A proline stood out at this site, the first of an adjacent pair in a loop that ran between two cysteines. It belonged to the target, a tail fiber assembly protein from Xenorhabdus, and the binder set against it was a helical miniprotein of 66 residues.

Target sequence: MSKTYIYCANNEKCDPPCPGFWPVDERHHYPDTFPDTGVEVDEAVKQRFDGQWPSGKRLGCDEHGYPAWIDIPPPPPPTPEELQQRAESQKSSLRQQADIAIVPLQYAVDLQMETDSERAALTEWKRYCVLLNRVDCSTAPNIDWPKTP

Starting binder: SRREELLRLIRNKHGIFVHMIVRKFGVEPDTDRVLEALERNPDRIPLEYRPGAERLMALLREVRAQ

This is the structural model for those sequences.
């Protein structure tokens, strides 16, 4: 028997809300989130729209609620606050990556088990962290990021 | 089992979003590959999906720990 789906373009019950095809014969898997509204579609329609999205498109619906590819409008330019937020996130990510690299190197030095290469790497990562900490994200997008070791 | 409970919860609350992630990143539809895709690509997750994605990642990590 061919499989039947309910297509819902924006199911607010899901986390996060999103478009999708809910299989009717598997309704019991979605006790809290199976959509209250939508259109019934068959496997052929589901397969047509259940792949990678075309460039510049997202999954939406036509005027009758059936699946359709709709244009994604171009995003507005980022605000200065958004640019600073992105820079703060980048700085935090780079610092975390550096800390991960430093910990095993520091252990080797602390136990006097380090190679010359490990000692040099530890010094360069520590210098990087000093320079990274001085980055002023309020100057985004004009930031001179220190070069990773 | 706890693993089975977690998988049922994920399927109910997050399953369609997981499917979207599988399609967007072209990964295998298993919990480890989905988790890996989300962890390695935080800047490719639209901001509107970020809170739900973080809740999903927490559940996926719990699945891995089982």
């Amino acid at each position: 028997m061919s499989k039947t789906y309910i297509y819902c373009a924006n199911n607010e019950k899901c986390d996060p809300p999103c478009p999708g095809f809910w299989p009717v014969d598997e309704r019991h898997h979605y006790p809290d989130t199976f959509p209250d509204t939508g259109v019934e579609v068959d496997e052929a329609v589901k397969q047509r729209f259940d792949g990678q999205w075309p460039s510049g498109k997202r999954l939406g619906c036509d005027e009758h609620g059936y699946p359709a590819w709709i244009d994604i409008p171009p995003p507005p330019p980022p605000t200065p606050e958004e640019l600073q937020q992105r820079a703060e996130s980048q700085k935090s990510s780079l610092r975390q990556q550096a800390d991960i690299a430093i910990v095993p190197l520091q252990y080797a030095v602390d136990l006097q088990m380090e190679t010359d290469s490990e000692r040099a790497a530890l010094t360069e990562w520590k210098r990087y962290c000093v320079l990274l900490n001085r980055v002023d994200c309020s100057t985004a997008p004009n930031i001179d990021w220190p070069k990773t070791p | 089992s706890r693993r089975e409970e977690l998988l049922r919860l994920i399927r109910n609350k997050h399953g369609i979003f997981v499917h979207m992630i599988v399609r967007k990143f072209g990964v295998e539809p298993d919990t480890d590959r989905v988790l890996e895709a989300l962890e390695r690509n935080p800047d490719r997750i639209p901001l509107e999906y970020r809170p739900g994605a973080e809740r999903l990642m927490a559940l996926l990590r719990e699945v891995r720990a089982q």

All structures and outcomes here came from computation, and none from experiment. In the starting model, the binder's first helix ran along that loop, with F17 against the proline, target P16. Further along the helix, H19 and R23 met target D50, while the third helix brought R55 to target D15. Each mutant was built from the best design so far and compared with it.

The Y49K/G52Q mutant was predicted to bind far worse. In the third helix, Y49 had rested on target P16, and G52 had just grazed target D15 and P16. The mutant gave no reliable pose. Losing an aromatic ring or crowding the loop with glutamine could each have been responsible.

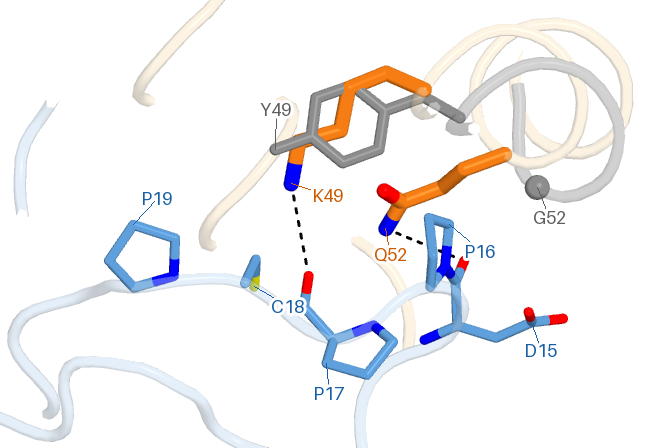
Y49K/G52Q beside target D15 to P19, with old side chains in gray, new ones in orange and target residues in blue. Only one of the repeated predictions is pictured each time, with dashes for its possible hydrogen bonds; some don't hold up in repeat predictions, and the text doesn't count them.

With K24R, modelled binding held steady. The first-helix lysine had only brushed target Q52, whereas arginine lay against target W53, but binder M20 lost its contact with target P19. The two changes may have cancelled, and the lysine stayed.

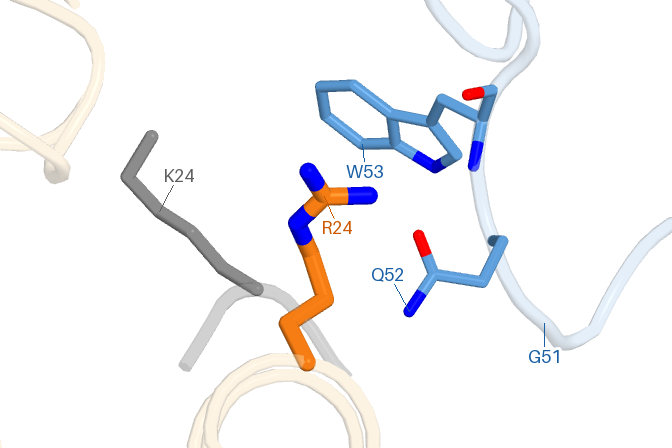
K24R near target G51, Q52 and W53.

For K13G, predicted binding deteriorated. K13, in the first helix, had made a backbone-to-backbone hydrogen bond with target D15, and the mutant could not be placed with confidence. Glycine retains the atoms for that bond, so the contact alone did not explain the loss.

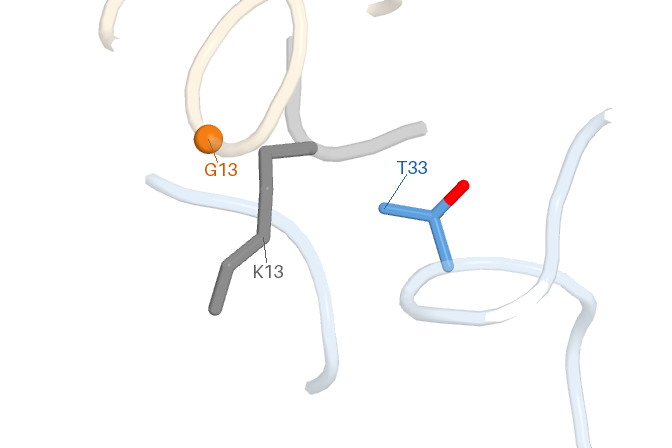
K13G with target T33.

N12Q was predicted to leave binding about the same. N12, also in the first helix, had packed against target Y30 and P31 and hydrogen-bonded to target D32 and T33. The longer glutamine hardly reached the latter pair. Binder I16 gained contact with target C14, while R11 and R23 each lost an interaction. The asparagine was kept, although its network appeared dispensable.

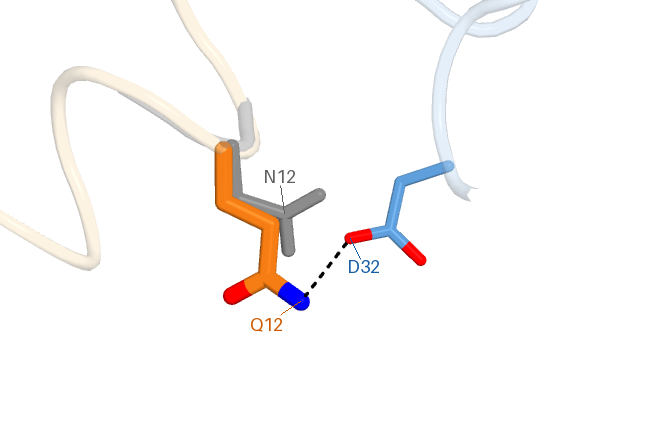
N12Q beside target D32, with the old binder laid onto the new pose.

The binder was next changed by R23F/Y49D, and the computed result was weaker binding. R23 had formed a salt bridge with target D50, packed against target G51 and hydrogen-bonded to the neighbouring backbone. Phenylalanine could not supply the charge pairing, and aspartate removed the ring that had covered target P16. No dependable pose emerged, and the two effects could not be separated.

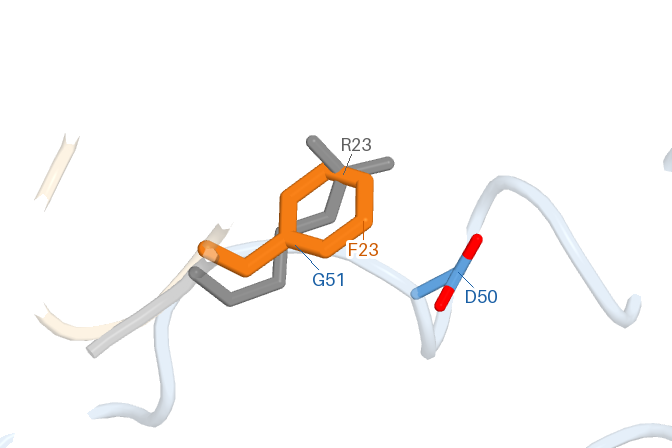
R23F near target D50 and G51, with the mutant laid onto the earlier design's pose.

For M20I/G52I, binding was expected to deteriorate sharply. M20 had reached from the first helix to target C18, P19 and W53, while G52 sat at the edge of the proline loop. Branched isoleucine may have fitted poorly in either place, but without a credible pose neither substitution could be singled out.

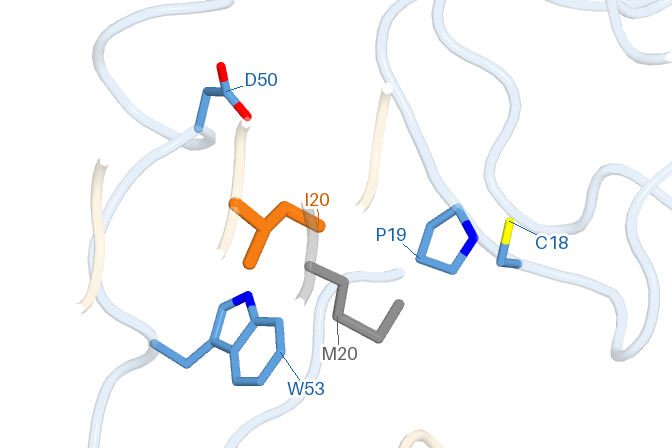
M20I among target C18, P19, D50 and W53.

K13M was judged far worse in predicted binding, and its pose was uncertain. Methionine generally suits a helix and could have kept the backbone bond to target D15, so glycine's flexibility could not account for both results at this position. Both substitutions did remove a positive charge near an acidic residue, a possible cause that the contacts did not establish.

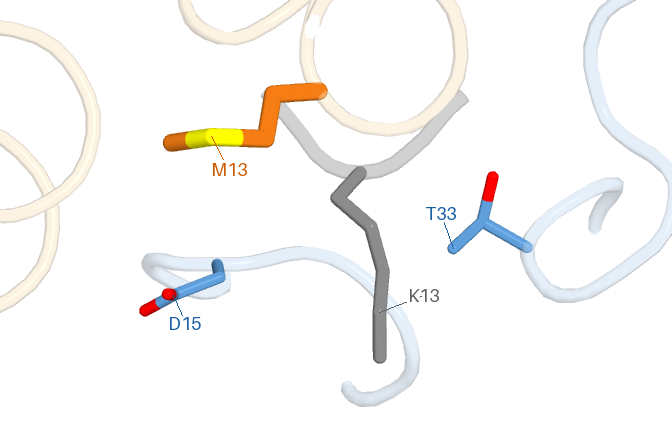
K13M near target D15 and T33, with the mutant laid onto the earlier design's pose.

With I16L/F17M, modelled binding dropped steeply. In the first helix, I16 had packed against target C18 and W22, and F17 against target P16. Both replacements were hydrophobic, yet no convincing pose remained. Side-chain shape probably mattered at one or both positions.

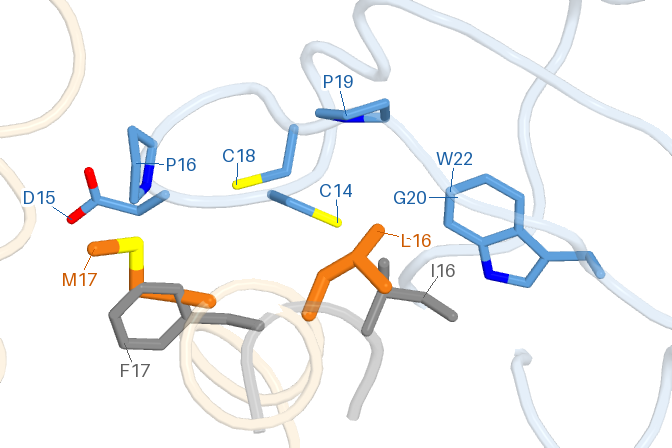
I16L/F17M facing target C14, D15, P16, C18, P19, G20 and W22.

For I16N, predicted binding improved. Asparagine kept the contact with target W22 and added hydrogen bonds to the backbone of target C18 and P19. Binder F17 also reached target C18, although R11 and N12 lost packing around target H29 to P31. A small amide plausibly suited the loop because it could satisfy backbone groups that a hydrocarbon could only cover. This mutant became the best design so far.

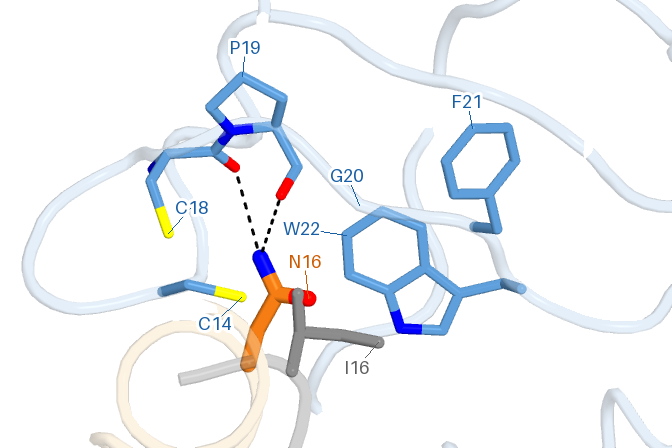
I16N beside target C14, C18, P19, G20, F21 and W22.

F17Y/K24R was predicted to make a poorer binder. Tyrosine touched target P16 and C18 just as phenylalanine had, and arginine met target W53, as lysine did in this design. The only loss was the packing of binder H19 against target D50. K24R had been neutral earlier, which cast some suspicion on the added hydroxyl, but the contacts offered little explanation.

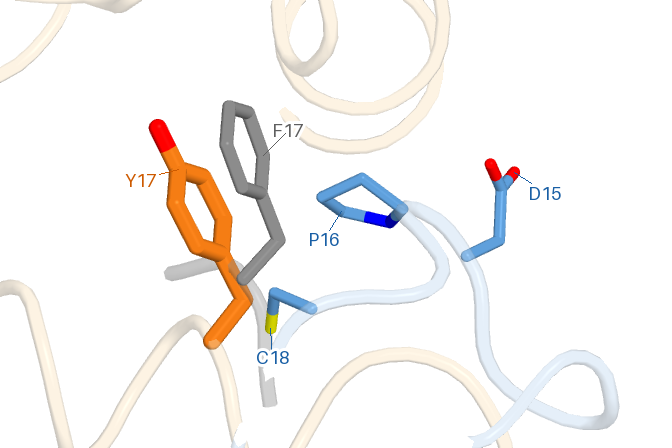
F17Y against target D15, P16 and C18.

The substitution L47Y brought a computed gain in binding. The leucine, near the start of the third helix, had made no lasting contact with the target. Tyrosine reached P75 and P76 in the target's proline-rich stretch. Aromatic faces pack well against proline rings, and this added patch probably explained the gain. Y47 was carried forward alongside N16.

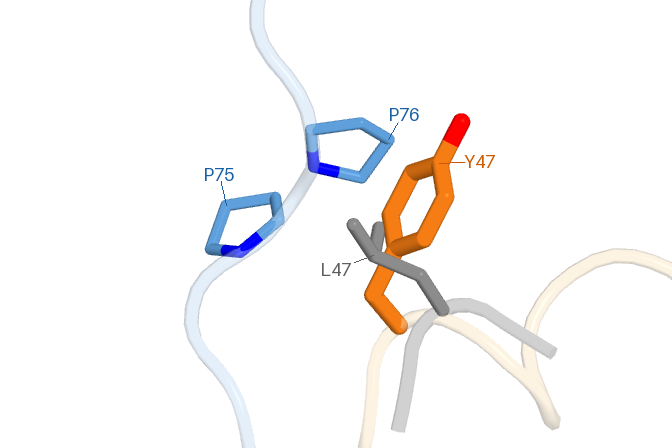
L47Y with target P75 and P76.

For Y47P, binding was expected to weaken. The contacts with target P75 and P76 disappeared, as did a hydrogen bond from binder Y49 to target R58. Like leucine, proline failed to engage the target, supporting the inference that this position benefited from tyrosine's ring and reach.

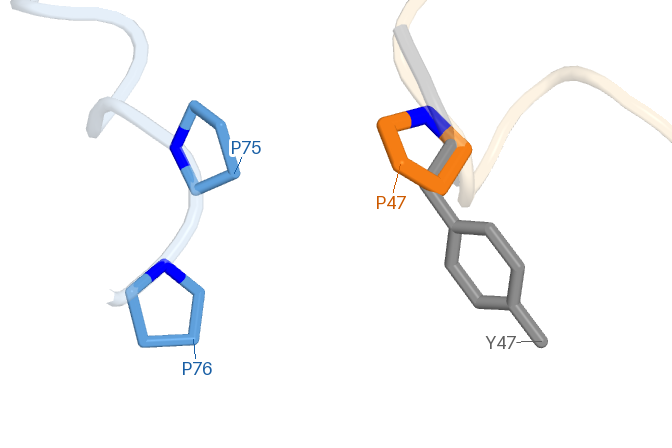
Y47P with target P75 and P76.

The G52A mutant was judged equivalent in predicted binding. The new methyl group packed against target P16, which glycine had scarcely touched, but binder Y49 lost its hydrogen bond to target R58. There seemed to be room for a small side chain without any net benefit, so glycine remained.

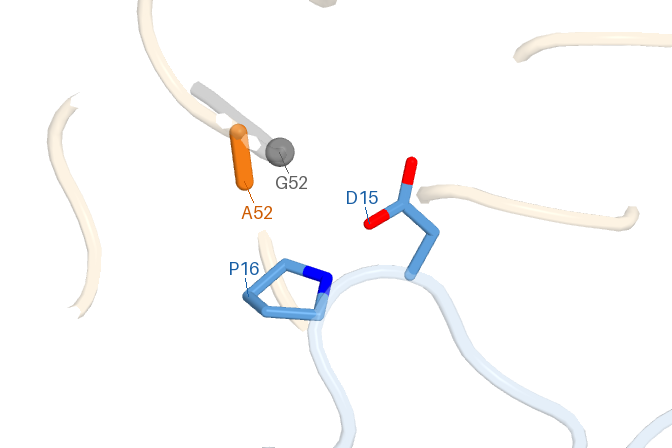
G52A beside target D15 and P16.

With M20L/R55K, modelled binding rose. Methionine had been touching target C18 and W53, whereas leucine settled on target C18 and P19. Lysine preserved arginine's salt bridge to target D15. Binder R23 regained its salt bridge with target D50, though it also approached the like-charged target K46. At target C18, binder N16 traded a hydrogen bond for packing and F17 lost contact. The binder may have sat better overall, but neither substitution could take the credit alone. Both entered the best design so far.

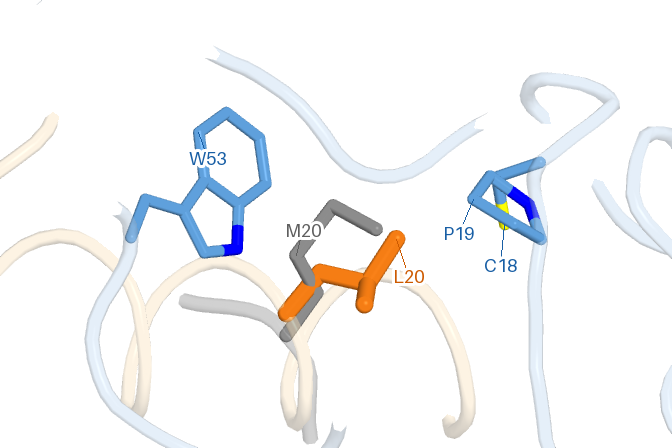
M20L near target C18, P19 and W53.

For F17W/Y49K, predicted binding deteriorated badly, and no trustworthy pose was found. F17 had covered target P16, and Y49 by then spanned target P16, C18 and R58. Tryptophan may have been too bulky, while lysine removed a ring and would have brought positive charge near the target's arginine. Every mutant lacking Y49 had fared poorly, though always with a second substitution.

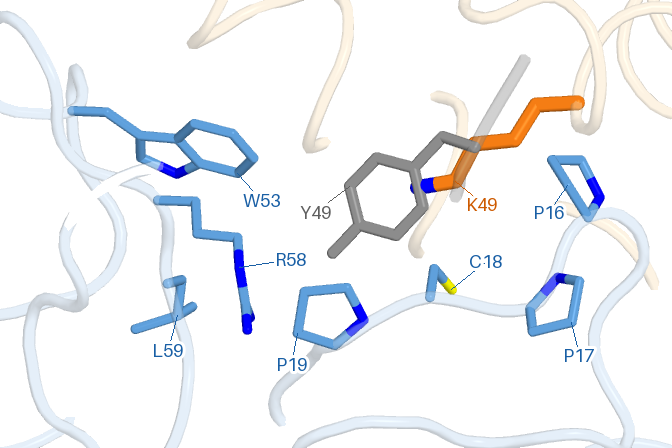
Y49K among target P16, P17, C18, P19, W53, R58 and L59.

F25M/E48R was predicted to leave a much poorer binder. F25, in the first helix, had barely met target Q52, and methionine made no stable contact. In the third helix, E48 had packed against target R58 and formed a salt bridge with it, whereas arginine put like charges together. Binder P46 and Y49 also lost target R58, and R23 lost its salt bridge, although L20 gained target W53. Repulsion was the likelier cause, but it was not tested alone.

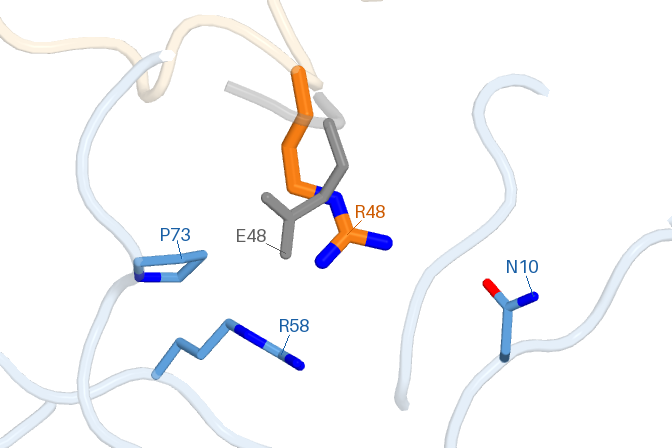
E48R near target N10, R58 and P73.

The binder was changed by L20M/Y47P, and a large computed loss of binding followed. Methionine swapped target P19 for W53, and proline again gave up target P75 and P76. Binder N16 and F17 returned to their earlier contacts with target C18, while H19 lost its packing and R23 its salt bridge at target D50. Y47P had been harmful by itself, and reversing M20L may have added to the damage. Neither substitution was kept.

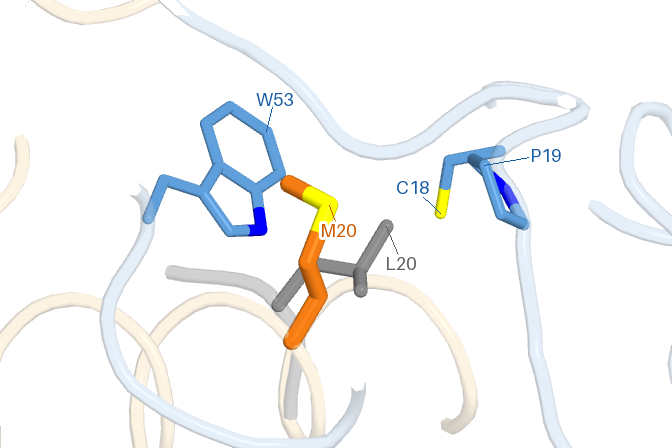
L20M near target C18, P19 and W53.

The best design overall carried I16N/M20L/L47Y/R55K. It was predicted to bind far better than the starting design, with a confidently modelled interface.

Final binder: SRREELLRLIRNKHGNFVHLIVRKFGVEPDTDRVLEALERNPDRIPYEYRPGAEKLMALLREVRAQ

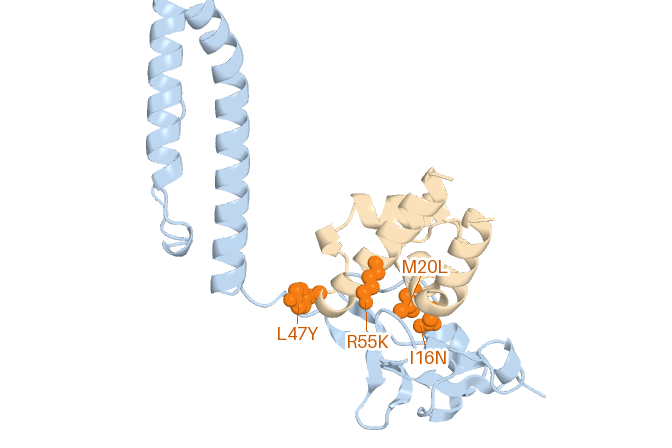
The whole final complex, with the target in pale blue, the binder in pale orange and side chains that differ from the start as orange spheres.

Taken together, the predictions favored a binder that covered the target's prolines with aromatic rings: F17 and Y49 at target P16, and Y47 at target P75 and P76. They favored a small amide at binder position 16, able to bond to the loop's backbone while touching target W22. Beside it, leucine at position 20 covered target C18 and P19, though its advantage appeared only together with lysine at 55. Around this core, the favored design paired opposite charges, with binder R23 (beside H19) at target D50, K55 at target D15 and E48 at target R58. Binder K13 and H14 hydrogen-bonded to the backbone of target D15.

Binder positions 12, 24 and 52 tolerated conservative substitutions without predicted gain. The models argued against glycine or methionine at 13 and proline at 47. Less firmly, because these came in paired substitutions, they argued against replacing F17, R23 or Y49, adding bulk at 52, or facing target R58 with a positive charge.